Scientist: The site on deoxynucleotide monophosphate kinase crowds acidic and basic side chains among a few hydrophobic ones, so a binder must make up for the water it strips from those charges. Ours is a nanobody, and both chains are numbered sequentially, without an antibody scheme.

The target is: MDREQMIIGLYSPAPQSGKSEVARELGKYGFVRKGFADALKAMIRPLLAAFGFAEVVIEKLVATGDGKETHLDAIGATPRYLMQTIGSDWGRQTINPDLWIKAVLNDARPDMLVIDDVRFPNEYDAIRAEGGQVWKVFRPGRAPTNQHPSEGLLEDREFDEVIVNDGSLFTLATKVRNALTGPF

The starting nanobody is: QVQLQESGGGLVQAGGSLRLSCAASGNIFDDDVMGWYRQAPGKERELVAGIARGDSTYYADSVKGRFTISRDNAKNTVYLQMNSLKPEDTAVYYCAVYDAFDYGDDYDPLYWGQGTQVTVSS

The predicted pose of the binder on its target:
């Protein structure tokens, strides 16, 4: 029995282009927001809990920023080191180069899935191989001087939708709705 | 504590070549994303070249065909080979490292180098 499935990857050529707001708006249409690091971060959490870290501390230790560089004496490593060795040395190099992509793009995935930080060609290719779409979210006036080295990797690709974030949140929400209900 | 140390800068005549190195004093993972940036006097810092996992590379239009980024994971070192140098390539060159598993709107690099001066004379 066929079930409706839709996968949307969000790409931006610059930081703070509004991908989080687009993903939040898609949530109103039943999309579940996932990231490629979600499974890895979830694997680290029970280990940290076993060492007695409180949940609020664990959230800070696995989040983006300085928390990941905190040396944890009881473990003998930083959270960053744990995530990199599990994610790269074990996951990609020992198990499967696409392990973390497949952890999101598998048959148990939500029927309506949005991946809110597509940056690499293999992520783009994997989404499209599953019949998904990749949308570009673009805010005019964002200078390329903020460009992350990985953001330019997809500029030569085609996108199923280009959402120009040049107005209010209401305007952005309308553009997301129109993209979902457009000719296709 | 990872420290990034750039080297290989200097004075060179137009048309010449330089090879910049960025050596890390701590753990840099194969999947980490590296970038070379430059800042000329009176200008904003700009991305020059980047290298990501699978040896995917990015080059700014102003340097395509002249610059090549590469890395040696055994030495924890990233290189920028700069050929056919022009006076407008004069700048302080910085390397930066980004976390491969950082999937958010926070684009700050994990580590920055101290910079190395490149001066191209006519």
């Amino acid at each position: 029995m066929d079930r409706e499935q839709m996968i949307i990857g969000l790409y931006s050529p610059a930081p703070q282009s509004g991908k989080s707001e687009v993903a939040r708006e898609l949530g109103k249409y039943g999309f579940v927001r996932k990231g490629f690091a979600d499974a890895l971060k979830a694997m680290i959490r029970p280990l940290l809990a076993a060492f007695g870290f409180a949940e609020v501390v664990i959230e800070k230790l696995v989040a983006t920023g300085d928390g990941k560089e905190t040396h944890l004496d009881a473990i003998g490593a930083t959270p960053r080191y744990l995530m990199q060795t599990i994610g790269s040395d074990w996951g990609r190099q020992t198990i499967n180069p696409d392990l973390w992509i497949k952890a999101v793009l598998n048959d148990a995935r939500p029927d309506m899935l949005v991946i809110d930080d597509v940056r690499f060609p293999n992520e783009y290719d994997a989404i499209r191989a599953e019949g998904g779409q990749v949308w570009k979210v673009f805010r005019p006036g964002r200078a390329p001087t903020n460009q992350h080295p990985s953001e330019g990797l997809l500029e030569d690709r085609e996108f199923d939708e280009v959402i120009v974030n040049d107005g209010s949140l209401f305007t952005l929400a309308t553009k997301v709705r129109n993209a979902l209900t457009g000719p296709f | 504590q990872v420290q990034l140390q750039e080297s290989g800068g200097g004075l060179v005549q137009a048309g010449g070549s330089l090879r910049l190195s960025c050596a890390a004093s701590g753990n840099i993972f194969d999947d980490d994303v590296m970038g070379w940036y430059r800042q000329a006097p009176g200008k904003e810092r700009e991305l020059v070249a980047g290298i990501a996992r699978g040896d995917s590379t990015y080059y700014a239009d102003s340097v395509k065909g002249r610059f090549t980024i590469s890395r040696d994971n055994a030495k924890n070192t990233v290189y920028l080979q700069m050929n056919s140098l022009k006076p407008e390539d004069t700048a302080v060159y910085y390397c930066a490292v980004y976390d491969a598993f950082d999937y958010g709107d926070d684009y700050d690099p994990l580590y920055w180098g101290q910079g190395t001066q490149v001066t191209v004379s006519s």

Colleague: Everything said here about structure and binding comes from computation, not measurement. Each design is compared with the reference, the best so far, which is initially the starting nanobody. Replacements are always in the binder.

Scientist: The first design has R53T and D105N. In CDR2, R53 lies against target F120 and the like-charged R92, and forms a salt bridge with E123. In CDR3, D105 only grazes target P15, Q16, K19 and S20. What happens?

Colleague: Predicted affinity is lower, and the binder has no reliable placement. Threonine may be too short to cover F120, or the lost charge near K19 may matter.

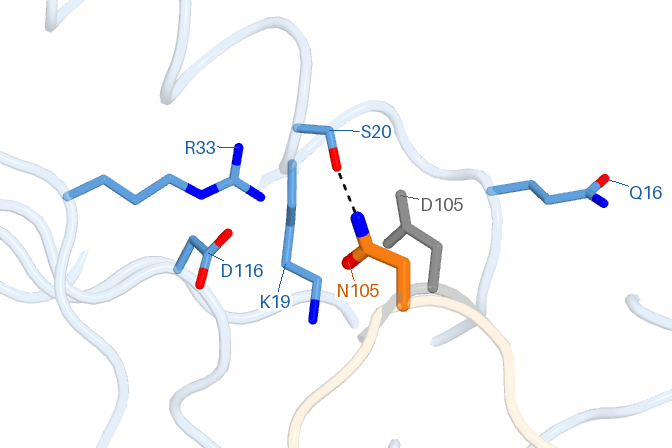
D105N near target Q16, K19 and S20, with the old side chain gray, the new one orange and target residues blue. Only one of the repeated predictions is pictured each time, with dashes for its possible hydrogen bonds; the description keeps to bonds found in a majority of the models.

Scientist: What about S56A with Y103R? S56 in CDR2 brushes target P121 and L153. Y103 in CDR3 rests on target F36, A37 and D117 and hydrogen-bonds to E123.

Colleague: This scores above the start and becomes the reference. A56 makes little contact, while R103 forms salt bridges with target D117 and E123 and packs along R119 and F120. Pairing with those acids probably helps, although binder D32 and D99 lose their bridges to target R80 and K68.

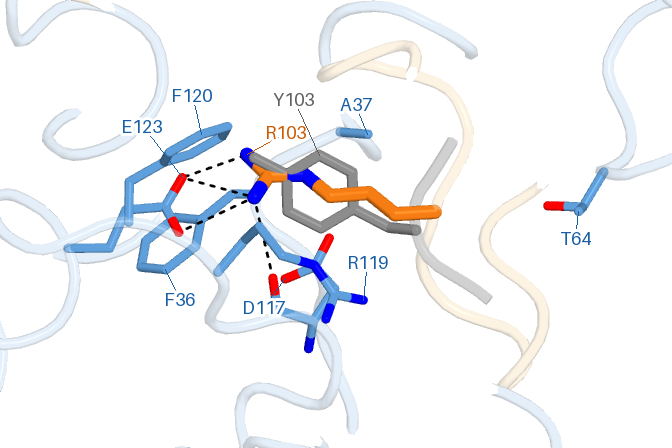
Y103R among target D117, R119, F120 and E123.

Scientist: Next come D31T and A56W. D31 in CDR1 hydrogen-bonds to target S88 and pairs with R92, while A56 hardly reaches L153.

Colleague: The pair is predicted to be neutral, so the reference stands. T31 gives up the salt bridge but hydrogen-bonds to target Q84, and W56 spreads over target F120, P121, N122 and L153. Binder R53 loses contact with F120, so gains and losses may cancel.

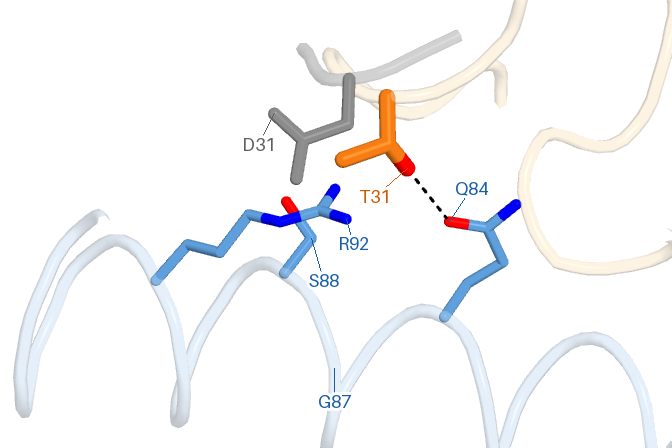
D31T beside target Q84, S88 and R92.

Scientist: And V33I with R103Y? V33 in CDR1 sits on target F120 and P149, and R103 bridges to D117 and E123.

Colleague: That is expected to reduce affinity. I33 keeps the valine's contacts and adds target H148, but tyrosine returns to target F36, A37 and D117 without salt bridges. Their loss seems the likelier cause.

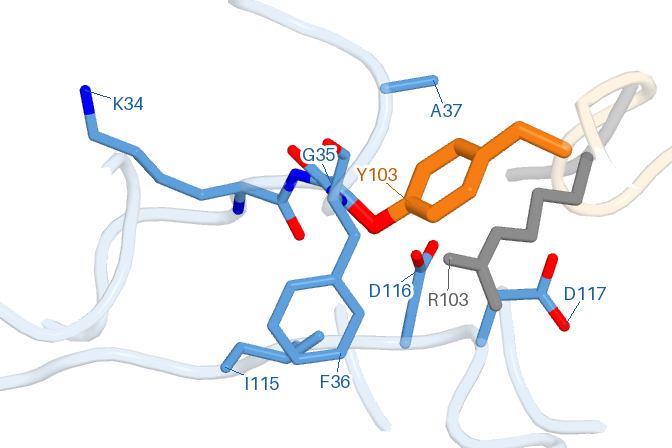
R103Y against target F36, A37 and D117.

Scientist: Suppose we take D31L and R103M, replacing the residues that pair with target R92 and with D117 and E123.

Colleague: Predicted affinity is far lower, with no dependable model of the complex. Both side chains become hydrophobic, which could leave target charges shielded from water without partners. Their separate costs are unknown.

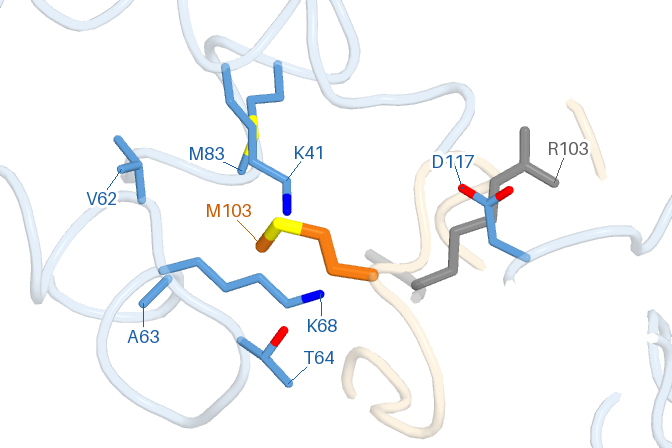
R103M with target K41, T64 and D117.

Scientist: How do D106P and Y107W fare in CDR3? D106 hydrogen-bonds to the target backbone at Q16, G18 and K19, and Y107 just brushes P15.

Colleague: The design is predicted to bind worse. W107 gains packing on target R119 and H148, but P106 only skims P15 and Q16. Proline has neither a carboxylate nor a backbone NH, so it probably cannot replace those hydrogen bonds.

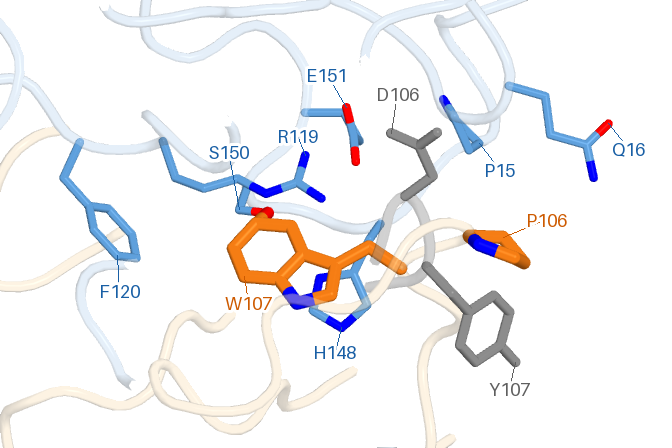
D106P and Y107W near target P15, Q16, R119 and H148.

Scientist: Then N27Y with R103F? N27 in CDR1 leans on target Y81, and R103 still engages D117 and E123.

Colleague: It scores below the reference. Y27 finds a hydrogen bond to target D89, while F103 settles on F36, A37 and D117, much as tyrosine does. A ring appears to be a poor match for this acidic spot, though N27Y may contribute.

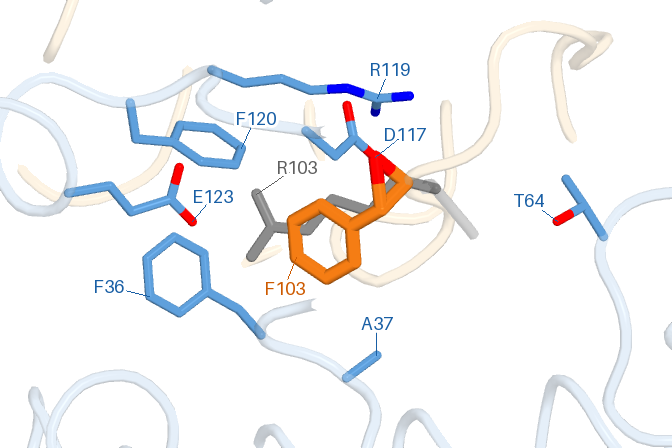
R103F among target F36, A37, D117 and E123.

Scientist: Now D106L and L110T, both in CDR3. D106 holds the target's Q16 loop, and L110 rests on P149.

Colleague: These replacements are predicted to be deleterious. L106 scarcely meets target Q16, and T110 makes no lasting contact. Leucine's side chain cannot accept hydrogen bonds and threonine offers less hydrophobic surface, so either could be responsible.

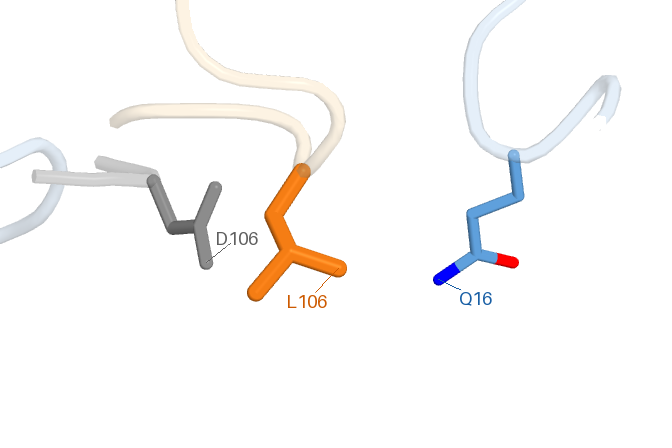
D106L near target Q16, with the old binder laid onto the new pose.

Scientist: What of Y98D with F101A, also in CDR3? Y98 hydrogen-bonds to target R119 and lies against H148. F101 nestles among target L40, G87, S88 and W100.

Colleague: The design is predicted to bind much worse, and its position on the target is uncertain. Alanine would leave the space around target L40 unfilled, while aspartate adds a charge that may be costly to bury.

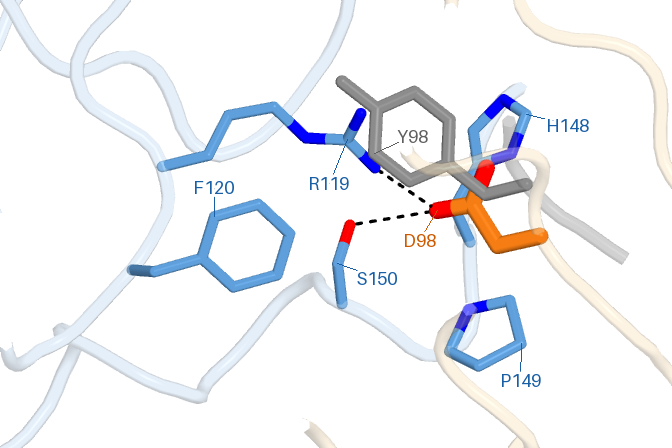
Y98D beside target R119, H148 and P149.

Scientist: Consider F29H and R53G. F29 in CDR1 covers target Y81, Q84, T85, S88 and D89, and R53 lies on R92 and F120.

Colleague: Predicted affinity is lower, and no clear binding arrangement emerges. Histidine is smaller and more polar than phenylalanine, and glycine removes a side chain altogether, so both patches plausibly lose packing.

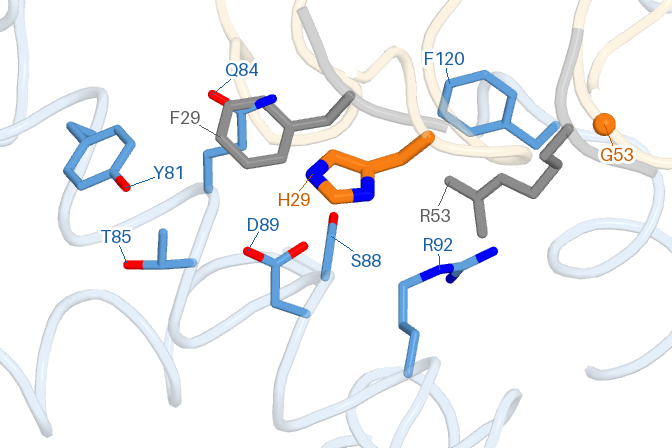
F29H and R53G with target Y81, Q84, R92 and F120.

Scientist: What about D32S and D106E? D32 in CDR1 hydrogen-bonds to target Q84, and D106 to the backbone of Q16, G18 and K19.

Colleague: This scores below the reference, without a trustworthy pose. Glutamate keeps the charge but reaches farther, which may spoil the fit to the loop. Serine might also fall short of Q84.

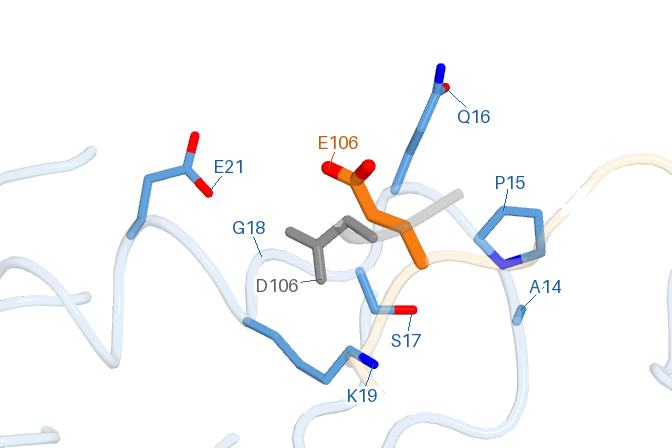
D106E by target Q16, G18 and K19, with the variant laid onto the earlier design's pose.

Scientist: Next are V33F and D108Q. V33 packs against target F120 and P149, while D108 in CDR3 pairs with target R119 and touches H148.

Colleague: They are expected to reduce affinity sharply. The modelled placement is too uncertain to read, but phenylalanine may crowd a space that valine fits, and glutamine cannot form the salt bridge.

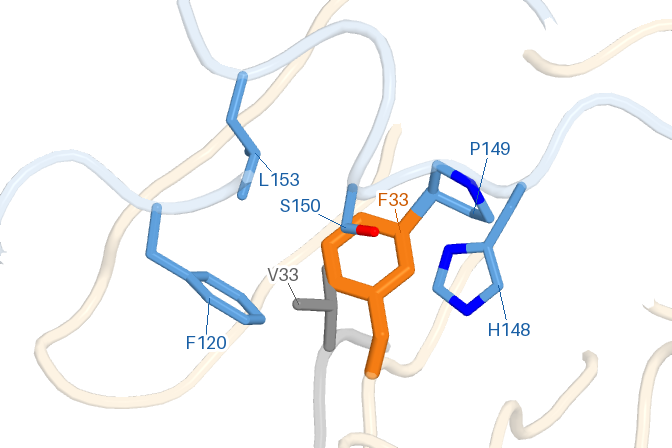
V33F among target F120, H148 and P149.

Scientist: And R53Y with A100P? R53 sits against target F120 and the similarly positive R92. A100 in CDR3 also touches F120.

Colleague: Predicted affinity is higher, making this the reference. P100 stays on target F120, Y53 only grazes R92, and framework K64 gains a salt bridge to target D156. Tyrosine may relieve repulsion while keeping bulk that threonine and glycine lack, and proline may stiffen CDR3. Neither effect is isolated.

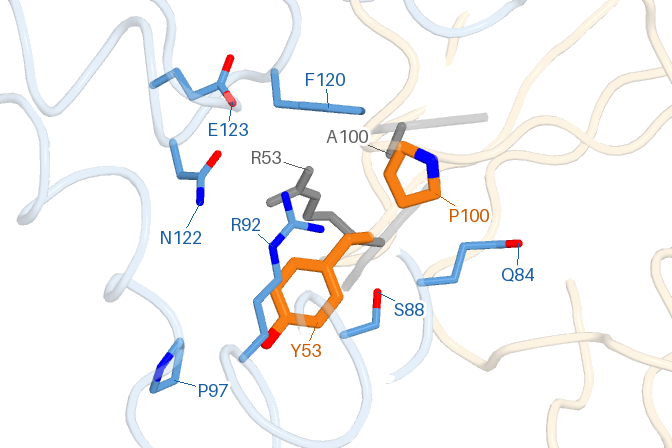
R53Y and A100P near target R92, F120 and N122.

Scientist: How about F29A and Y107A? F29 covers target Y81, Q84, T85 and D89, and Y107 now rests on P15, N146 and Q147.

Colleague: That design is predicted to bind worse. A107 touches target H148, but A29 makes only faint contact with S88 and D89, and binder N27 loses target Y81. Uncovering that helical surface is a likely cost.

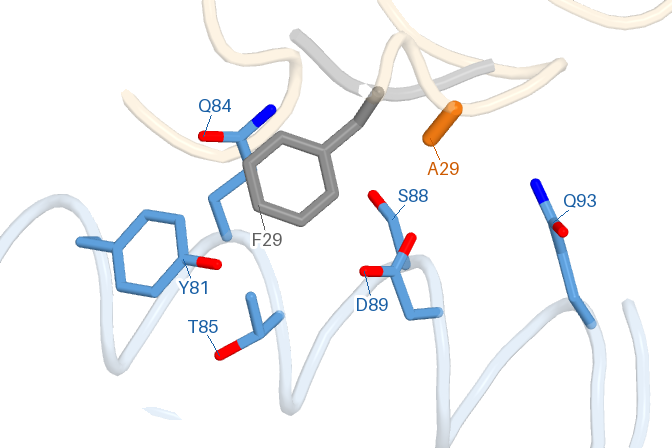
F29A facing target Y81, Q84, S88 and D89.

Scientist: Then M34F with Y107H? M34 in CDR1 hardly contacts target P149, and Y107 lies on P15, N146 and Q147.

Colleague: The pair is predicted to be beneficial and is carried forward. F34 remains marginal to the interface, H107 packs on target H148, and binder F29 regains target S88. Tryptophan and alanine at 107 also reach H148 in lower-ranking designs, so that contact does not explain the gain.

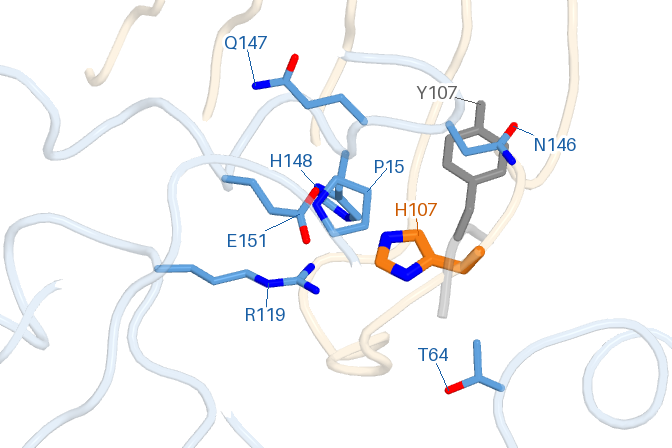
Y107H among target P15, N146, Q147 and H148.

Scientist: What happens with Y98N and R103N? Y98 now packs on target H148 and P149, while R103 bridges to D117 and E123 and lies along R119 and F120.

Colleague: This is expected to enhance affinity, and it becomes the reference. N98 hydrogen-bonds to target R80 and keeps H148. N103 loses the salt bridges but hydrogen-bonds to target T64 and stays on D117, while binder D99 gains a bridge to target R80. So 103 need not be positive. A polar, nonaromatic side chain may be what suits it, though N98 could account for the improvement.

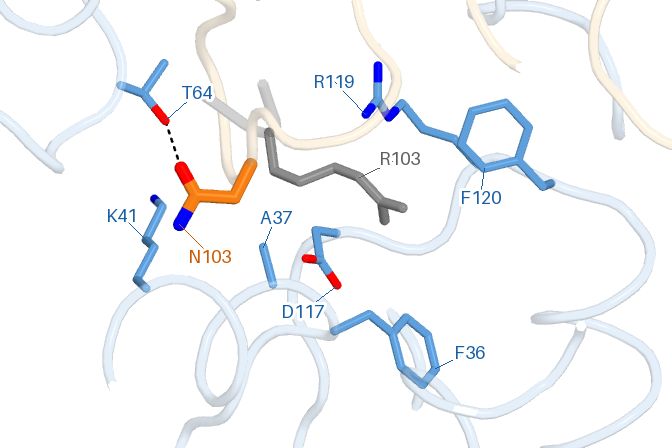
R103N near target T64, D117 and R119.

Scientist: And G50E with P100I? G50 in CDR2 lies just within reach of target P149. P100 packs on target F120, and its backbone hydrogen-bonds to R119.

Colleague: It scores far below the reference, and the complex cannot be modelled with confidence. Glutamate may force bulk and charge into a tight space, while branched isoleucine may disturb a turn that accommodates alanine or proline.

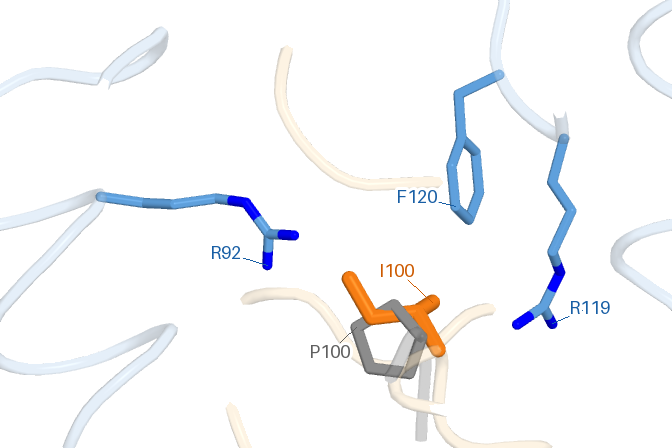
P100I beside target R92, R119 and F120.

Scientist: Which design comes out best overall?

Colleague: The one carrying M34F, R53Y, S56A, Y98N, A100P, Y103N and Y107H. Its predicted affinity is far higher than the start's, and its interface is confidently modelled.

Its sequence is: QVQLQESGGGLVQAGGSLRLSCAASGNIFDDDVFGWYRQAPGKERELVAGIAYGDATYYADSVKGRFTISRDNAKNTVYLQMNSLKPEDTAVYYCAVNDPFDNGDDHDPLYWGQGTQVTVSS

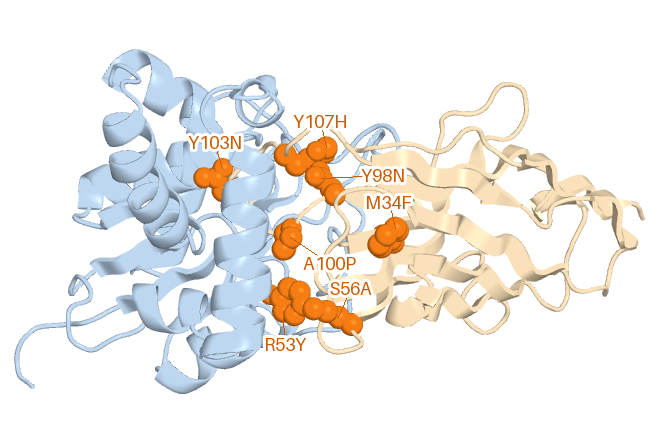
The whole final complex, with the target pale blue, the binder pale orange and side chains that differ from the start as orange spheres.

Scientist: So what does this target want from a binder?

Colleague: The predictions favor hydrophobic anchors surrounded by well-placed polar groups. Binder F29 covers the helix around target Y81, and F101 fits against L40 and G87. Compact V33 and P100 meet target F120, and L110 rests on P149. In the final model, Y53 also packs on F120 and hydrogen-bonds to target R92 and N122.

Binder aspartates answer the target's positive charges: D31 pairs with R92, D99 with K68 and R80, D102 with R119, and D108 with K68. The target's Q16 to S20 loop appears to suit a short acidic side chain, supplied by binder D106 in earlier models and D105 in the final one. Neutral polar residues are favored at binder positions 98 and 103, with histidine at 107.

The predictions argue against shrinking the rings at 29 and 101, very small residues at 53, extra bulk at 33 or 50, aromatic or hydrophobic residues at 103, and replacing the aspartates at 105, 106 or 108. Every replacement comes paired with another, so each of these preferences remains an inference.